The surface that the binder covered on Flowering locus T-5, from Mesangiospermae, was made mostly of loops, together with a short stretch of helix. It presented leucine, proline and phenylalanine side chains among polar and charged neighbours, and the binder was a 72-residue miniprotein.

Target sequence: MPREREPLVVGRVIGDVLDPFTRSIGLGVIYRDREVNNGCELRPSQVINQPRVEVGGDDLRTFYTLVMVDPDAPSPSDPNLREYLHWLVTDIPATTGASFGQEIVCYESPRPTMGIHRFVFVLFRQLGRQTVYAPGWRQNFNTKDFAELYNLGLPVAAVYFNCQRESGSGGRRRSAD

Starting binder sequence: SIDESILRLIKLLKKEPDEEIQKIHVEIIVKPINPEVYDEFLELAEWLIKNSKDEEIKEYHKKAYEEVKARQ

A model of the two together, with the target as the first chain:
Amino acid sequence: MPREREPLVVGRVIGDVLDPFTRSIGLGVIYRDREVNNGCELRPSQVINQPRVEVGGDDLRTFYTLVMVDPDAPSPSDPNLREYLHWLVTDIPATTGASFGQEIVCYESPRPTMGIHRFVFVLFRQLGRQTVYAPGWRQNFNTKDFAELYNLGLPVAAVYFNCQRESGSGGRRRSAD
Amino acid sequence: SIDESILRLIKLLKKEPDEEIQKIHVEIIVKPINPEVYDEFLELAEWLIKNSKDEEIKEYHKKAYEEVKARQ
Repeated sequence: MPREREPLVVGRVIGDVLDPFTRSIGLGVIYRDREVNNGCELRPSQVINQPRVEVGGDDLRTFYTLVMVDPDAPSPSDPNLREYLHWLVTDIPATTGASFGQEIVCYESPRPTMGIHRFVFVLFRQLGRQTVYAPGWRQNFNTKDFAELYNLGLPVAAVYFNCQRESGSGGRRRSAD
Repeated sequence: SIDESILRLIKLLKKEPDEEIQKIHVEIIVKPINPEVYDEFLELAEWLIKNSKDEEIKEYHKKAYEEVKARQ
């Protein structure tokens, strides 16, 4: 059994969003008191506000780009908006976090209406500080094409969580005593 | 946290030999800095002013010092 398989392969983030890569930089994504671990489930109410993002590295000359996407929009059975861009932050200095970067596309809260969606954070190493232009819209974003356009290479880290509509927010509900 | 990131940056910046890199990060720190770490930043800025070999960069550090000092 492939015990060495990356959680990103098991969750099909490798395949649906990214090509295979080697994780080389620390990436922490924390919503209030909950750190995102690959494949964990978070409710929409837990991810309304942008998370604290911590970026590793030890070379002050290095800057990073953070991308957050939903490859399952509007639903995993027919993801015709794949990928939906939720957040884009560039020029993040090594050893810091998203608060120190340039927010190109502001954080939009996950609000899945059908099915379980993956929300994927991808970290890229930049060749240098650079001007990045916001796309015209969030839908049909292509993380790989974006990385190619700005010479970002393969990811240096990624993490994802699963999220689905909360009970009582207009979804189906079973009565229980 | 932001404060912890700034304290880590302060330590690294004292060891950084490239004054342009120092200048860039000082500018980055000034934007999000919270009062809890103002004293540590002001100490860094004084050290950078004293140790800088580039007069133009020294002026950037002086401006950063004054900017944070004014917020106190």

Every structure and binding effect described here was computed by a predictive model, and none was measured.

At the start, the binder's first helix ran from target F100, past T95 and T96, to L60. Its second helix returned from target L60 and R61, across F63, R129 and P93, to F100. Each step made one or more swaps in the binder that had fared best until then, the current lead.

## Step 1: L13D

L13D made the design far less likely to bind, by the model. Binder L13, in the first helix, had rested against target L60, and the variant could not be placed reliably. A short, charged aspartate probably made a poor partner for that leucine.

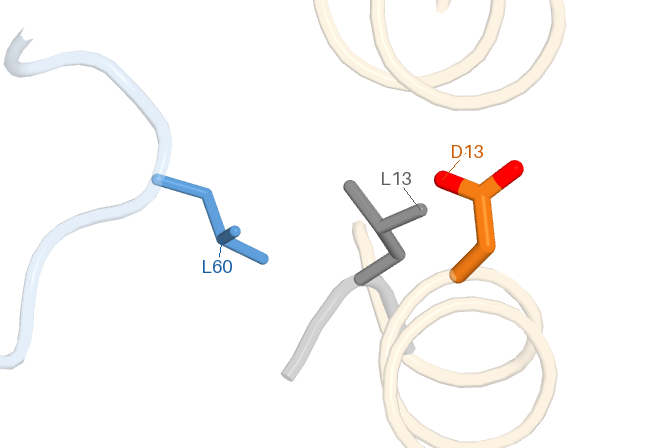
L13D beside target L60, with the old side chain gray, the new one orange and the target's residues blue. These views use one predicted model apiece and draw its polar contacts as dashes; the text goes by what most predictions agree on, which may be fewer bonds.

## Step 2: I2F+L9K+K31R

I2F+L9K+K31R brought a large predicted loss. Binder I2 had covered target S99 and F100, L9 had met T96, and K31 had grazed Q102. No dependable arrangement emerged. Burying a charge at position 9 may have been costly, although that swap was not isolated.

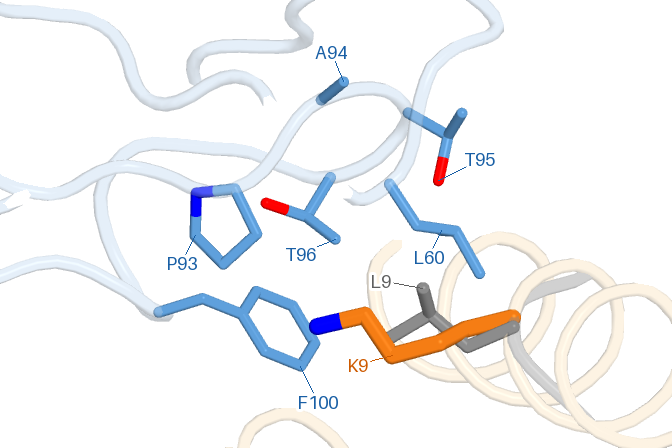
L9K, overlaid on the earlier pose, among target L60, T95, T96 and F100.

## Step 3: L12F

With L12F, the predicted loss was large. Binder L12, in the first helix, had lain against target L60, and the variant's position was uncertain. Since phenylalanine is also hydrophobic, the ring's bulk or shape was the likelier problem.

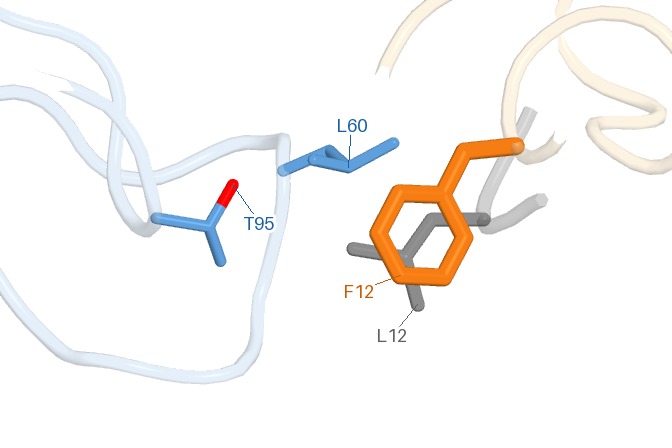
L12F beside target L60 and T95.

## Step 4: I2Y+I21T

I2Y+I21T was much less likely to bind, by the model. The binder's isoleucines had occupied opposite ends of the site, I2 at target S99 and F100, and I21 at L60 and R61. The complex became ill-defined, perhaps through the bulk of tyrosine, the polarity of threonine, or both.

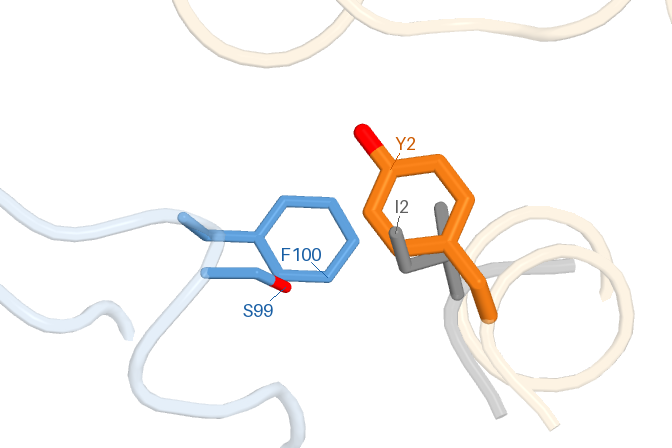
I2Y near target S99 and F100.

## Step 5: I2M

I2M gave a predicted loss. Binder I2 had fitted against target S99 and F100, whereas the variant had no trustworthy placement. Flexible methionine may have offered a less definite surface than branched isoleucine.

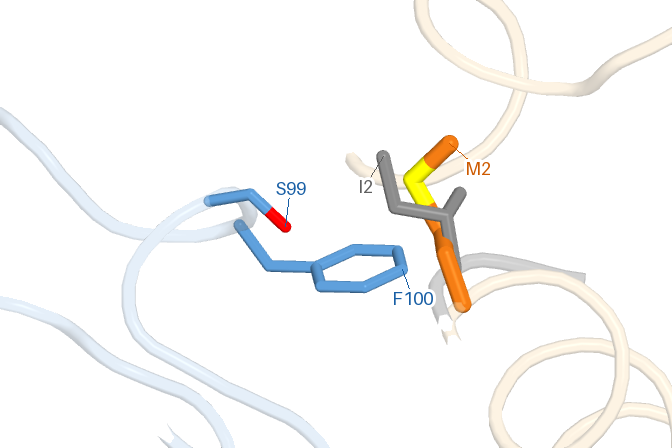
I2M next to target S99 and F100.

## Step 6: I6V

I6V produced a predicted gain and became the current lead. This first-helix residue touched target F100 both before and after, so the contacts did not explain the result. Valine, one carbon smaller, possibly fitted more easily beside the ring.

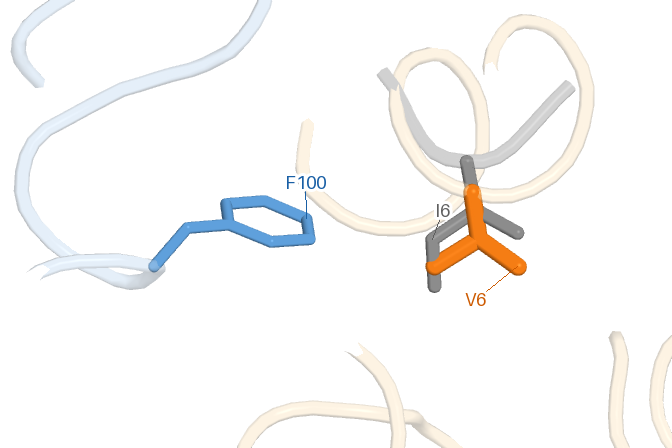
I6V alongside target F100.

## Step 7: L13R+I24A+P32A

L13R+I24A+P32A left the binder far less likely to bind, by the model. Binder L13 had only brushed target L60 in the current lead, but I24 had leaned on F63 and R129, and P32 on F100. The variant found no convincing fit. The alanines removed nonpolar surface and the arginine added charge, either of which could have contributed.

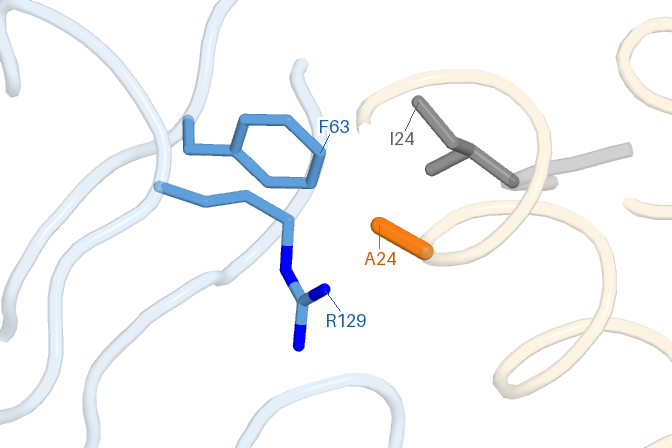
I24A facing target F63 and R129.

## Step 8: L12E+P32V

L12E+P32V was more likely to bind, by the model, and both swaps joined I6V in the current lead. Binder E12 still met target L60, presumably through its methylene groups, and V32 kept the contact with F100. Elsewhere, binder L9 reached target F100, while I28 lost F63. Replacing proline may have relaxed the second helix, but neither swap could be credited alone.

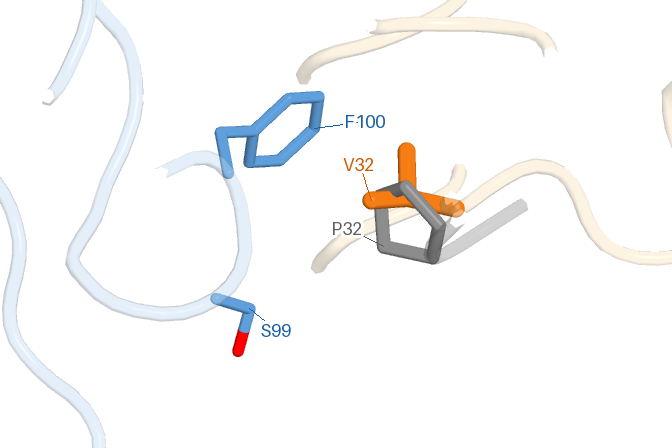
P32V close to target S99 and F100.

## Step 9: E12F+I21D+I28V

A large predicted loss followed E12F+I21D+I28V. Binder E12 had contacted target L60, I21 had met L60 and R61, and I28 had spanned P93 and F100. The new contacts could not be established. Phenylalanine at position 12 had already been unfavorable alone, and the other swaps may have thinned the hydrophobic packing.

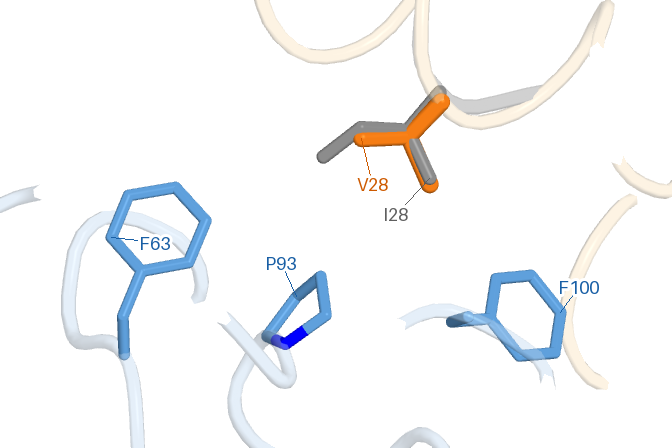
I28V among target F63, P93 and F100.

## Step 10: K31R

K31R left the prediction essentially unchanged and was not carried forward. Binder K31, in the second helix, had skimmed target Q102, whereas arginine formed hydrogen bonds to the backbone of F100 and G101. The cost of ordering and dehydrating a long side chain may have offset them.

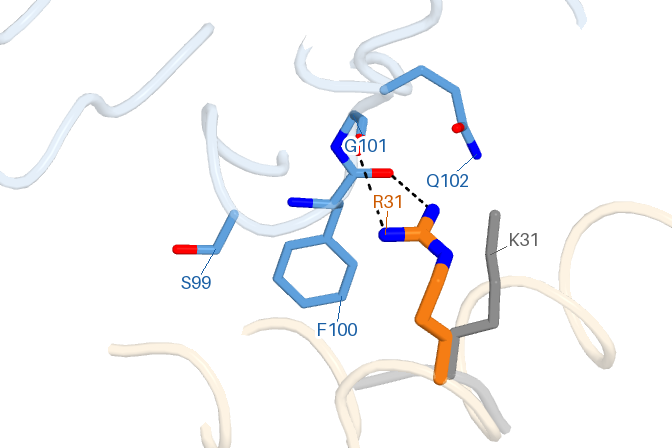
K31R near target S99, F100, G101 and Q102.

## Step 11: L13F+I21V+I28R

By the model, L13F+I21V+I28R was far less likely to bind. Binder L13 and I21 had sat by target L60, and I28 against P93 and F100. The variant lacked a reliable orientation. Arginine in the nonpolar setting of position 28 was a plausible cause, though inseparable from the other swaps.

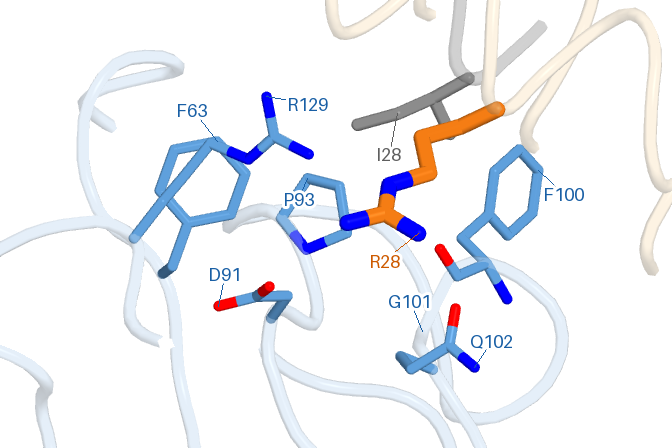
I28R with surrounding target residues, including F63, D91, P93 and F100.

## Step 12: S5T+R8P+I24R

S5T+R8P+I24R resulted in a large predicted loss. Binder S5 had touched target F100, R8 had hydrogen-bonded to the backbone of T95, and I24 had met F63 and R129. No clear complex was obtained. Proline could not supply that bond and may have distorted the first helix, while binder R24 may have repelled target R129.

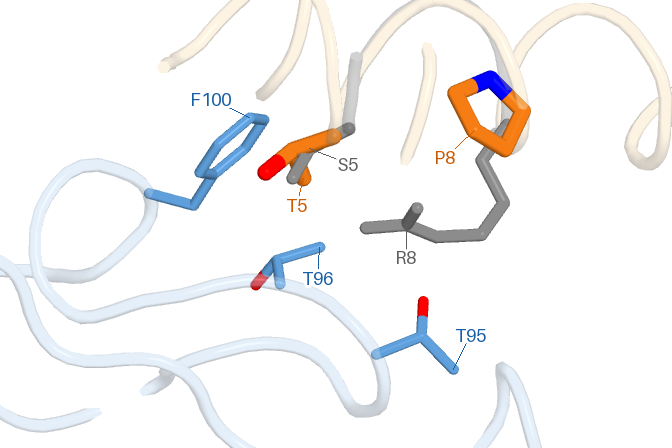
S5T+R8P, superimposed on the earlier pose, beside target T95, T96 and F100.

## Step 13: I2W+L9F+I24D

For I2W+L9F+I24D, the model predicted a large loss. Binder I2 and L9 had both adjoined target F100, and I24 had lain on F63 and R129. The variant's placement was doubtful. The larger rings may have crowded F100, and aspartate may have suited F63 poorly despite the nearby arginine.

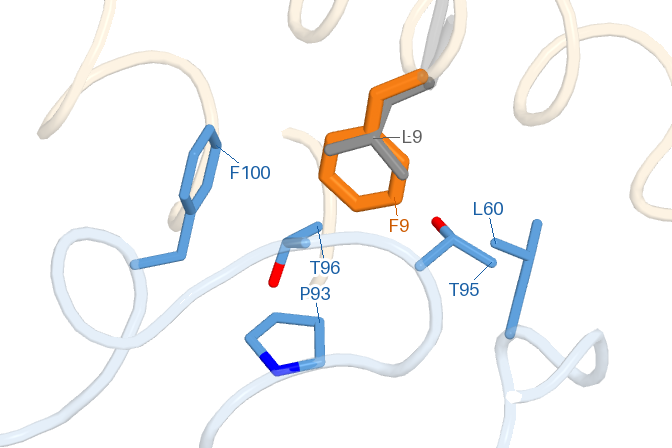
L9F, laid over the earlier pose, among target L60, P93, T95, T96 and F100.

## Step 14: I33V

With I33V, the design was about as likely to bind, by the model, and the current lead stood. Neither side chain at this binder loop position made lasting contact with the target, which fitted the neutral result. Binder S5 newly touched target T96 without evident benefit.

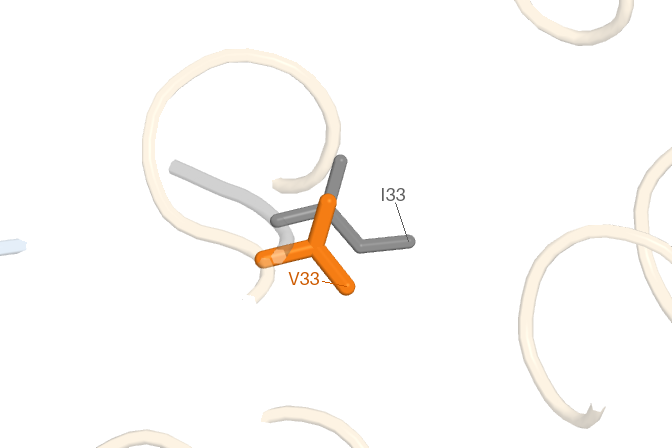
I33V, with no target residue near enough to be drawn.

## Step 15: S5D+L9E+I28M

S5D+L9E+I28M incurred a large predicted loss. Binder S5, L9 and I28 had converged on target F100, with L9 also meeting T96 and I28 meeting P93. The model could not settle on a fit. Carboxylates beside the aromatic ring were probably unfavorable, although methionine may also have mattered.

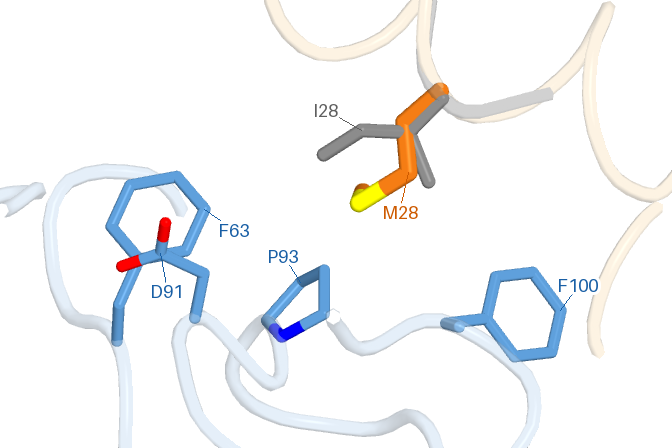
I28M, set onto the earlier pose, near target F63, D91, P93 and F100.

## Step 16: E12L+I21L+K31R

E12L+I21L+K31R yielded a predicted gain and became the current lead. The restored binder L12 touched target D58 and T95 as well as L60, L21 retained L60 and R61, and R31 hydrogen-bonded to the backbone of F100. Binder S5 also gained contact with target T96, L9 reached T95, and R8 added a hydrogen bond to T95, while H25 lost its bond to the backbone of L60. Because K31R alone had been neutral, the gain probably involved one or both leucines, perhaps through closer seating of the first helix.

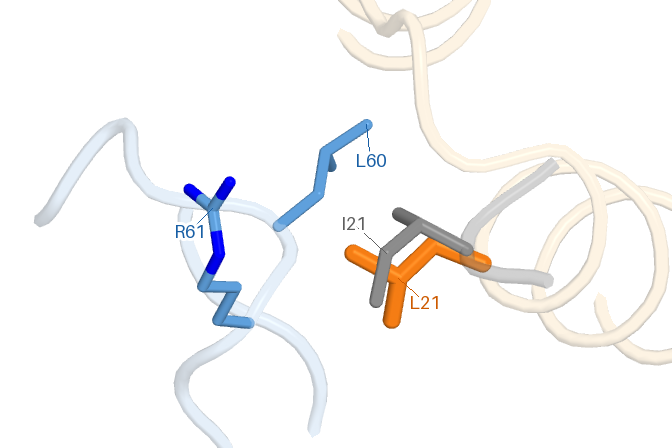
I21L beside target L60 and R61.

## The resulting design and the target's preferences

The design from step 16 was the best overall. It differed from the start by I6V+I21L+K31R+P32V and was far more likely to bind, by the model, with a confidently predicted interface, although binder E4 lay near the like-charged target E54.

Final binder sequence: SIDESVLRLIKLLKKEPDEELQKIHVEIIVRVINPEVYDEFLELAEWLIKNSKDEEIKEYHKKAYEEVKARQ

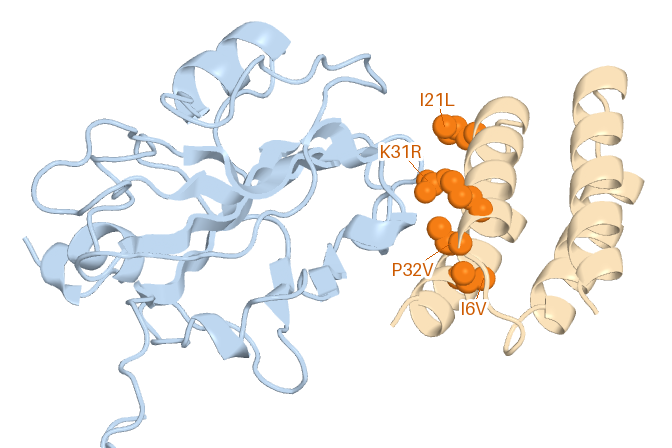
The final complex, with the target pale blue, the binder pale orange and side chains that differ from the start as orange spheres.

The predictions favored mainly aliphatic side chains around target F100 and L60. Binder I2, V6, L9, I28 and V32, with the small S5, surrounded F100, and single swaps supported isoleucine over methionine at position 2 and valine over isoleucine at position 6. Binder L12, L13, L21 and H25 covered target L60, while I24 lay against R129. Binder R8 and R31 supplied hydrogen bonds to target T95 and the F100 backbone, although R31 brought no gain alone.

The clearest things to avoid were phenylalanine at binder position 12 and aspartate at 13. Combined swaps argued more tentatively against aromatic rings at 2 and 9, proline at 8, and charges at 9, 21, 24 and 28, whereas position 12 accepted glutamate alongside P32V. Overall, the predictions favored a closely fitted face of branched nonpolar residues, with charged groups kept toward its rim.